The target was a transglycosylase SLT domain-containing protein from Gammaproteobacteria, or possibly one domain of it: MKGVAFGISLSLIPLSSMAADCFDMAGRDYKIDPDLLRAISWQESRFKIDAIGRNPVTGYGSGLMQIDSQHFNELSRYGIKPDHLLSDACLNIYTGAYYLAQA

The starting binder was a nanobody of 119 residues, numbered here sequentially rather than by an antibody scheme: QVQLVESGGGLVQPGGSLRLSCAASGFNLRYYEMYWVRQAPGKGPEWLSHMSADGSSIKYTDSVKGRFTISRDNAKNTLYLQMNSLKPDDTAVYYCVATFVLDGRLPYWGQGTQVTVSS

Predicted complex (target, then binder):
């Protein structure tokens, strides 16, 4: 009967846990308080990886950090495609931290 | 949890070969510049090899060029170092190191794996 418990433990690494680790990683790299990155992601997307937010001046925001569509040409030079920003939480957080650090 | 974990180190005779692996978890290696670095006892770190995020640029320091080969498998999220013609001077702790492709300045280091080349 002990084998049934293993199926439940396979869910111990939720996507939100991976996103939390990447806030720490990006925060350290760009010298931004990781809790500020978490607060921005909550405000922008409510931690929804596939969120799309409209901005009538700049286009739209994508994913956890609402990466603005005006950046997509630059990002493509690094192999970062817009649909990756909606499916890869760590990439989105890191990309958002990069642009935040430039401000 | 974000991690880089090296494995494949051990004791090998001079002239032998080892293949080191570096498994990443919590992020995708495809968006990172990757490095191999070693540190021998009592010495500073030596940066051995670099691979650009898209794999198009590969560089080696002179002491390992022709003997070591860096490679990656993005599907397995793993970096490799094939080490041939090993010498006692190659004895060190070997680390994999990652920096994010968008102007990443603070490298992430693995825990290291010991390589000992001794007869």
């Amino acid at each position: 009967m002990k084998g049934v418990a293993f199926g439940i433990s396979l869910s111990l690494i939720p996507l939100s846990s991976m996103a939390a680790d990447c806030f720490d990683m990006a925060g350290r790299d760009y010298k931004i308080d990781p809790d500020l990155l978490r607060a921005i992601s909550w405000q922008e997307s409510r931690f929804k990886i596939d969120a799309i937010g409209r901005n009538p001046v700049t286009g739209y925001g994508s994913g956890l950090m609402q990466i603005d569509s005006q950046h997509f040409n630059e990002l493509s030079r690094y192999g970062i495609k817009p649909d990756h920003l909606l499916s890869d939480a760590c990439l989105n957080i890191y990309t958002g931290a990069y642009y935040l650090a430039q401000a | 949890q974000v991690q880089l974990v090296e494995s494949g180190g051990g004791l090998v005779q001079p002239g032998g070969s080892l293949r080191l692996s570096c498994a990443a978890s919590g992020f995708n290696l495809r968006y990172y510049e990757m490095y191999w670095v070693r540190q021998a006892p009592g010495k500073g770190p030596e940066w051995l090899s670099h691979m650009s995020a898209d794999g198009s640029s590969i560089k080696y320091t002179d002491s390992v060029k022709g003997r070591f080969t860096i490679s990656r498998d993005n599907a397995k999220n793993t970096l490799y170092l094939q080490m041939n013609s090993l010498k006692p001077d190659d004895t060190a702790v070997y680390y994999c190191v990652a920096t994010f492709v968008l102007d990443g300045r603070l490298p992430y280091w693995g825990q290291g794996t010991q390589v000992t080349v001794s007869s």

The site was largely helical. Target residues L75, Y78, I80, L91, Y94 and Y98 formed a hydrophobic surface, met by F100, V101 and L102 of the binder's CDR3. In CDR1, N28 and Y31 hydrogen-bonded to target D88 and H84, respectively. A stretch of the target from D21 to Y30, mixing charged and nonpolar side chains, touched both loops and framework residue V2. Every structure and outcome described here was predicted computationally, and none was tested by experiment.

The first variant, R105N+L106F in CDR3, had a higher predicted affinity than the starting design. R105 had made a backbone hydrogen bond to target D29, whereas N105 had no lasting contact. L106 had lain against target R28 and D29, with its own backbone bond to D29; F106 lay against D29 and Y30. Binder D103 gained a hydrogen bond to target Y30 as L102 lost one, and binder Y32 drew away from target M25. An aromatic partner for Y30 may have helped, though the two replacements were not separated. This variant became the incumbent, the best design so far and the basis for the next.

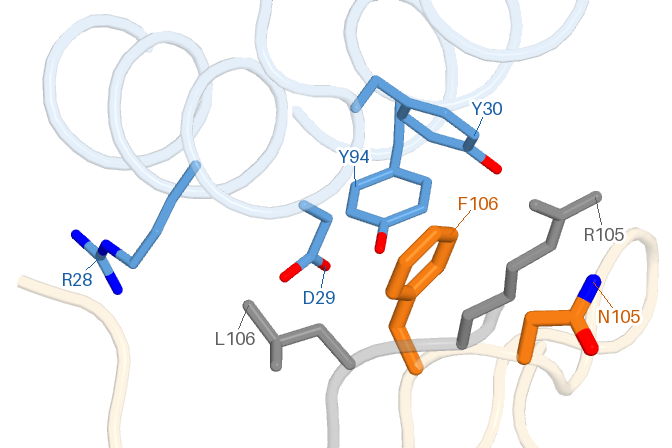
R105N+L106F is shown with old side chains in gray, new ones in orange, and target R28, D29, Y30 and Y94 in blue. Only one of the repeated predictions is pictured each time, with dashes for its possible hydrogen bonds; the description keeps to bonds found in a majority of the models.

F100Y+D103F, also in CDR3, brought a large predicted loss. In the incumbent, F100 rested on target I80, L91 and Y94, while D103 bonded to target Y30 and touched Y98. The variant could not be placed reliably on the target. A hydroxyl introduced among nonpolar groups and the removal of a hydrogen bond acceptor were both plausible causes.

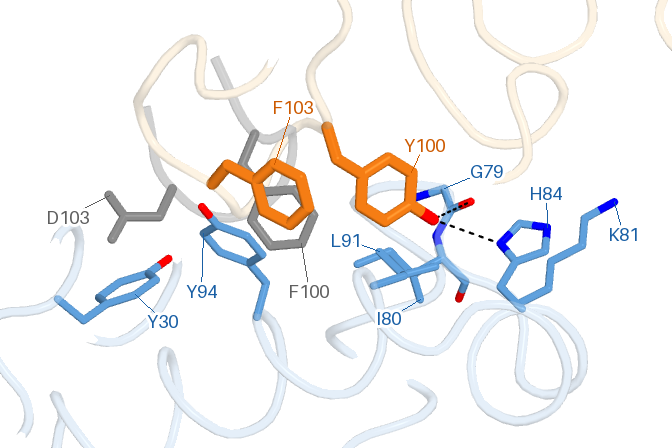
F100Y+D103F is shown with target residues including Y30, I80, L91 and Y94.

Y32K+L102M, spanning CDR1 and CDR3, was expected to hurt. Binder Y32 had only grazed target M25, and lysine found no steady partner. M102 kept leucine's contacts with target L75, Y78 and Y98 and added I80 and Y99, but the binder shifted, bringing D103 against target Y30 and breaking the bond between binder N28 and target D88. The longer side chain may have displaced the binder, although the lysine could also have been responsible.

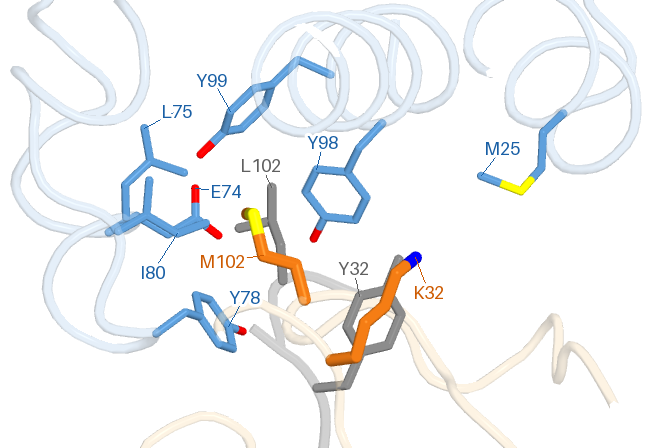
Y32K+L102M appears with target M25, L75, Y78, I80, Y98 and Y99.

With N28G in CDR1, predicted affinity was lower. Asparagine had hydrogen-bonded to target D88, and glycine made no persistent contact. The binder moved, and its F27 settled against target M25. An amide is a good donor to a carboxylate, so the missing bond offered a likely explanation.

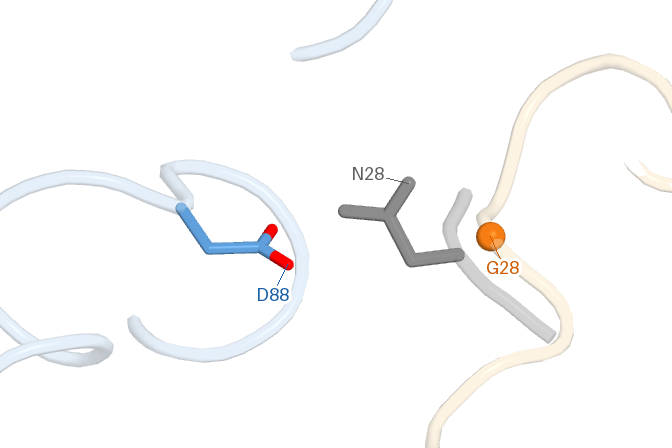
N28G is shown beside target D88.

F106N in CDR3 was predicted to diminish binding. Phenylalanine had covered both target D29 and Y30, while the smaller, polar asparagine reached only D29. This single replacement supported the idea that contact with the Y30 ring contributed to the interface.

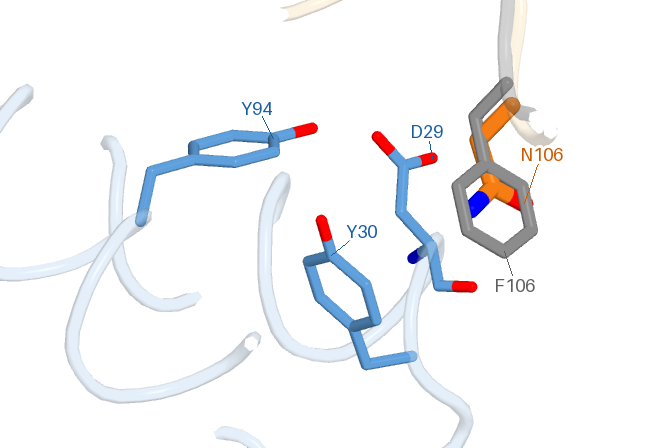
F106N is drawn with target D29, Y30 and Y94.

The CDR3 variant L102W was expected to be a much weaker binder. Leucine had nestled among target L75, Y78 and Y98; with tryptophan, no dependable binding arrangement emerged. Both side chains are hydrophobic, which suggested that the broad, rigid indole was the wrong size or shape for this spot.

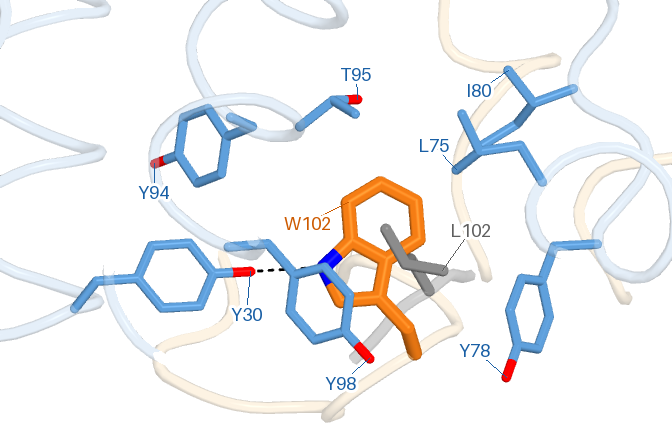
L102W is shown among target residues including L75, Y78, I80 and Y98.

Y108Q, at the end of CDR3, was predicted to boost binding. The tyrosine had touched target M25 in the starting design but had no steady contact in the incumbent. Glutamine lay against M25 and hydrogen-bonded to target R28 and D29, while binder V2 gained contact with target C22. An amide can both accept and donate hydrogen bonds, which probably suited these oppositely charged neighbours. The replacement was carried forward with R105N+L106F.

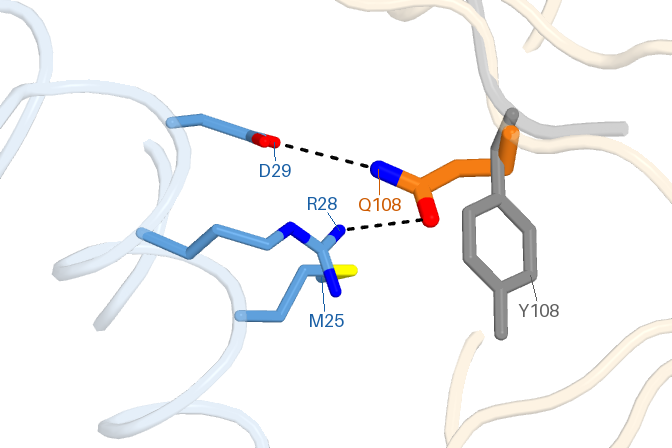
Y108Q appears beside target M25, R28 and D29.

Predicted affinity was far lower with G26R in CDR1. Glycine had just brushed target C22 and C90. Arginine reached target D21 and M25 and formed a salt bridge with D21, and binder Q3 also met M25. However, binder V2 lost its contacts with target D21, C22 and M25. The arginine seemed to compete with the framework for the same surface, and a salt bridge, whose charges must shed water, may have been poor compensation.

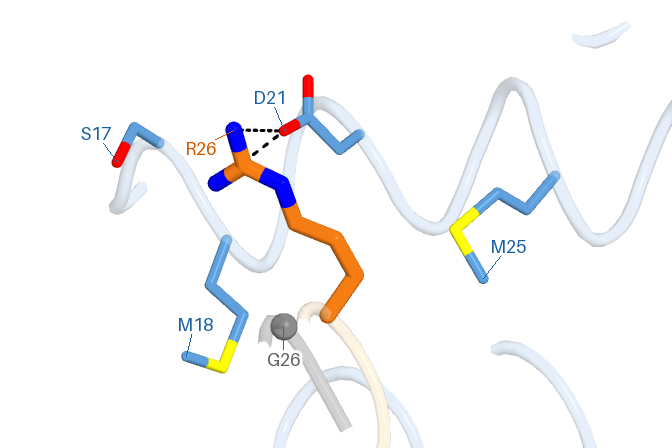
G26R is shown with target S17, M18, D21 and M25.

F100N in CDR3 was expected to hurt severely. The phenyl ring had lain across target I80, L91 and Y94, and without it the binder's position was uncertain. A small amide would cover this nonpolar patch poorly. Together with the earlier variant containing F100Y, the result was consistent with a preference for a large side chain without polar groups.

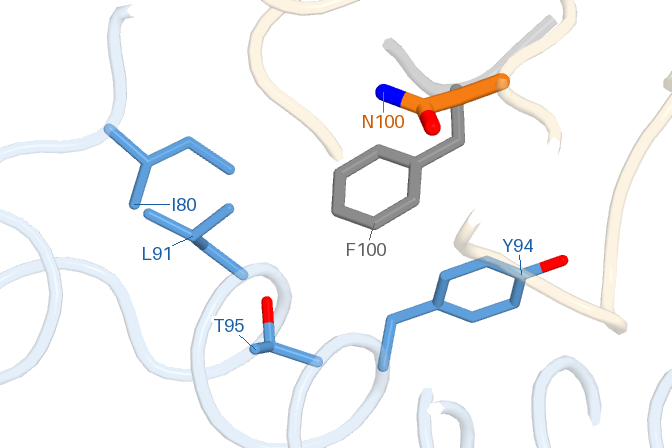
F100N is laid onto the earlier design's pose, with target I80, L91, Y94 and T95.

At the neighbouring position, V101Q produced a large predicted loss. Valine had touched target Y78 and I80; glutamine stayed against Y78 and hydrogen-bonded to its backbone, but left I80. Binder F100 gained target T95, and N105 gained target D29 and Y30. Meanwhile binder V2 lost target D21 and C22, and binder Y31 lost target I80. Accommodating a longer polar side chain apparently disturbed more useful packing than it created.

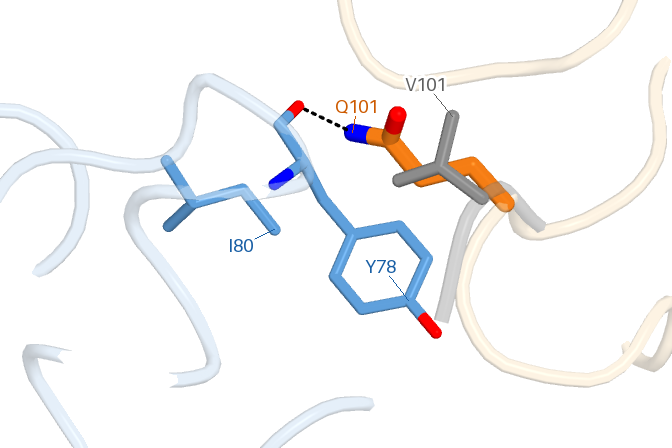
V101Q is drawn next to target Y78 and I80.

F27D+F106Y, in CDR1 and CDR3, was predicted to diminish binding greatly. F27 had made only glancing contact with target C90, and F106 had rested on target D29 and Y30. The variant yielded no trustworthy complex, leaving the cause unresolved. A charge at position 27 might have unsettled CDR1, or the added hydroxyl at 106 might have fitted poorly.

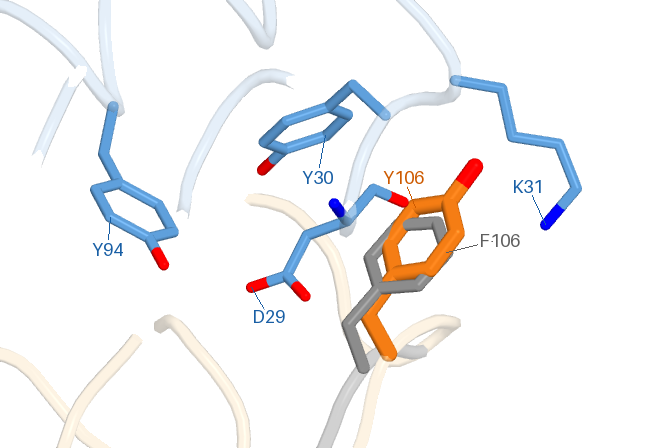
F106Y is shown with target D29, Y30, K31 and Y94.

F27L alone was expected to give a weaker binder. Leucine leaned on target M25, where phenylalanine had lightly touched C90, an exchange that did not explain the result. An aromatic residue at this position often supports the fold of CDR1, a role that would fit both variants made here.

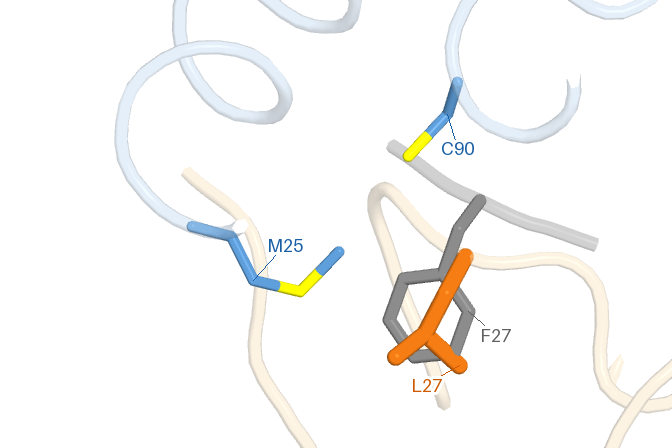
F27L appears with target M25 and C90.

Y31W in CDR1 gave a predicted gain. Tyrosine had contacted target I80, H84 and L91, with a hydrogen bond to H84. Tryptophan retained that packing, extended it to target G79, and hydrogen-bonded to D88 instead. Binder F100 and V101 gave up target I80, and Q108 lost its bond to target R28. The indole's wider face and its NH donor probably outweighed these costs at a spot where nonpolar surface adjoined a carboxylate. This variant became the incumbent.

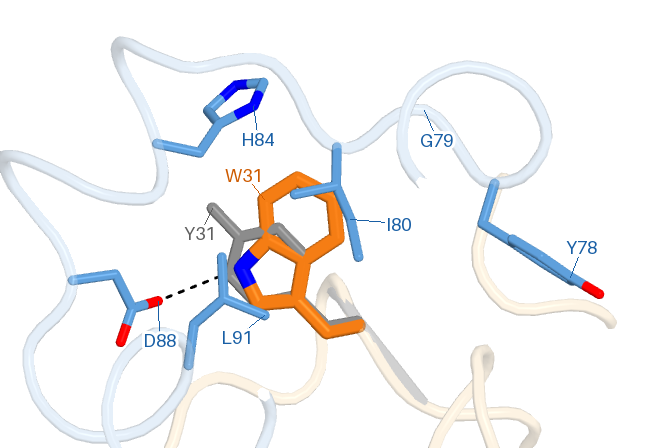
Y31W is shown with the old binder laid onto the new pose, beside target Y78, G79, I80, H84, D88 and L91.

The CDR3 pair D103N+Q108H had a much lower predicted affinity. N103 remained against target Y98 but lacked the aspartate's hydrogen bond to Y30. H108 preserved glutamine's contacts with target M25 and D29 and added hydrogen bonds to R28 and Y94. The binder shifted: L102 reached target T95, and F106 moved from target Y30 to R28. Losing both links to Y30 may have mattered more than the new bonds, but neither replacement could be blamed alone.

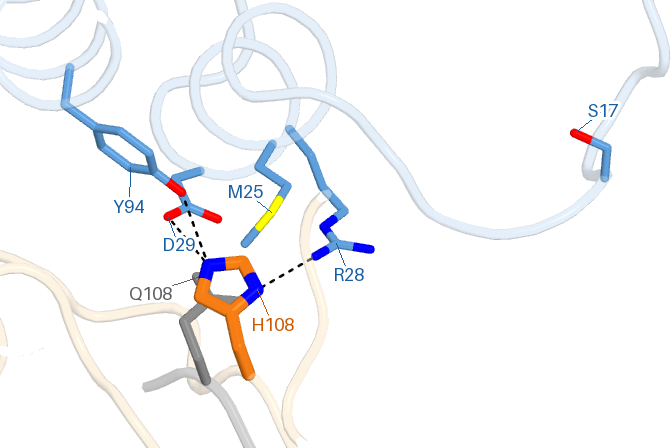
Q108H is drawn with target S17, M25, R28, D29 and Y94.

N28P in CDR1 was expected to hurt. Proline, which cannot donate a hydrogen bond, exchanged the bond to target D88 for packing against M18 and C90. As the binder moved, its F27 went from target C90 to M25, L102 met target T95, and V2 left target C22; Q108 lost target M25 but regained its bond to R28. As with glycine, the absent D88 bond was a likely cause, perhaps compounded by altered loop geometry.

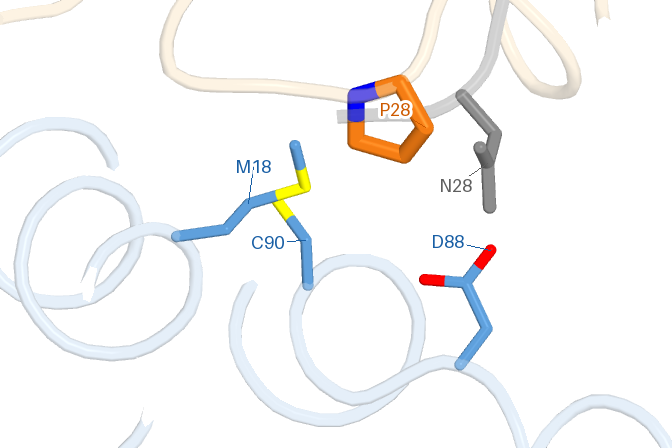
N28P is shown near target M18, D88 and C90.

Q108V in CDR3 led to a predicted loss. Glutamine had touched target M25 and bonded to D29, whereas valine held no regular contact. In the shifted complex, binder L102 gained target T95, but V2 and F27 lost target C22 and C90, respectively. Valine presumably lacked both the reach and the polar tip that had suited glutamine to this position.

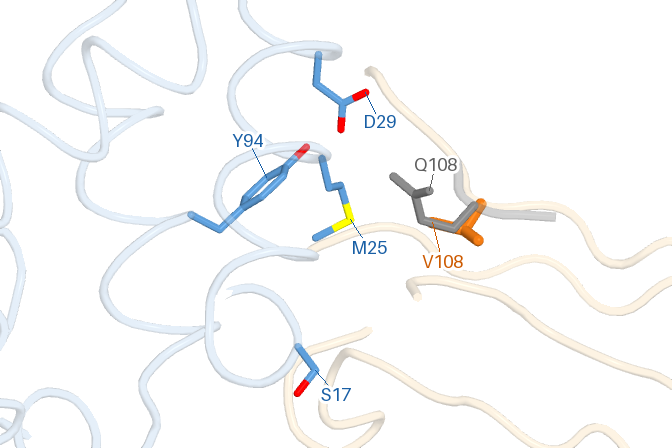
Q108V appears with target S17, M25, D29 and Y94.

The best design overall carried Y31W+R105N+L106F+Y108Q and was expected to be a much stronger binder than the starting nanobody. Its interface was modelled with confidence and included backbone hydrogen bonds from binder Q1 and V2 to target A20 and A19, respectively.

Its sequence was: QVQLVESGGGLVQPGGSLRLSCAASGFNLRWYEMYWVRQAPGKGPEWLSHMSADGSSIKYTDSVKGRFTISRDNAKNTLYLQMNSLKPDDTAVYYCVATFVLDGNFPQWGQGTQVTVSS

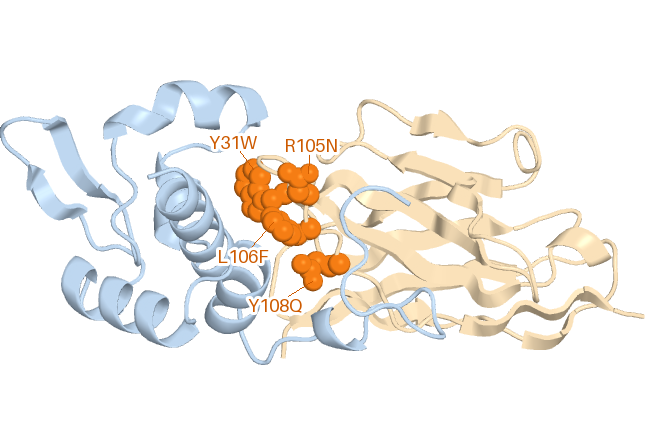
The whole final complex is shown with the target in pale blue, the binder in pale orange, and side chains that differ from the start as orange spheres.

Against this target, the predictions favored a closely fitted hydrophobic centre in CDR3: phenylalanine at binder position 100 against target L91 and Y94, compact valine at 101 against Y78, and leucine at 102 among L75, Y78 and Y98. In CDR1 they favored tryptophan at 31, spanning target G79, I80, H84 and L91 and joining binder N28 in hydrogen bonding to target D88. Target Y30 was best served by an acceptor at binder position 103 and a phenyl ring at 106, and target M25 and D29 by a flexible amide at 108. The separate contribution of binder N105 remained unknown.

The predictions argued against polar side chains at binder positions 100 and 101, a bulky ring at 102, a small polar residue at 106, and removal of the donor at 28. They also favored keeping G26 and F27, despite their sparse contacts, and leaving room for V2 against the target. New hydrogen bonds, a salt bridge or extra packing often accompanied a predicted loss, so each added contact had to be weighed against those it displaced.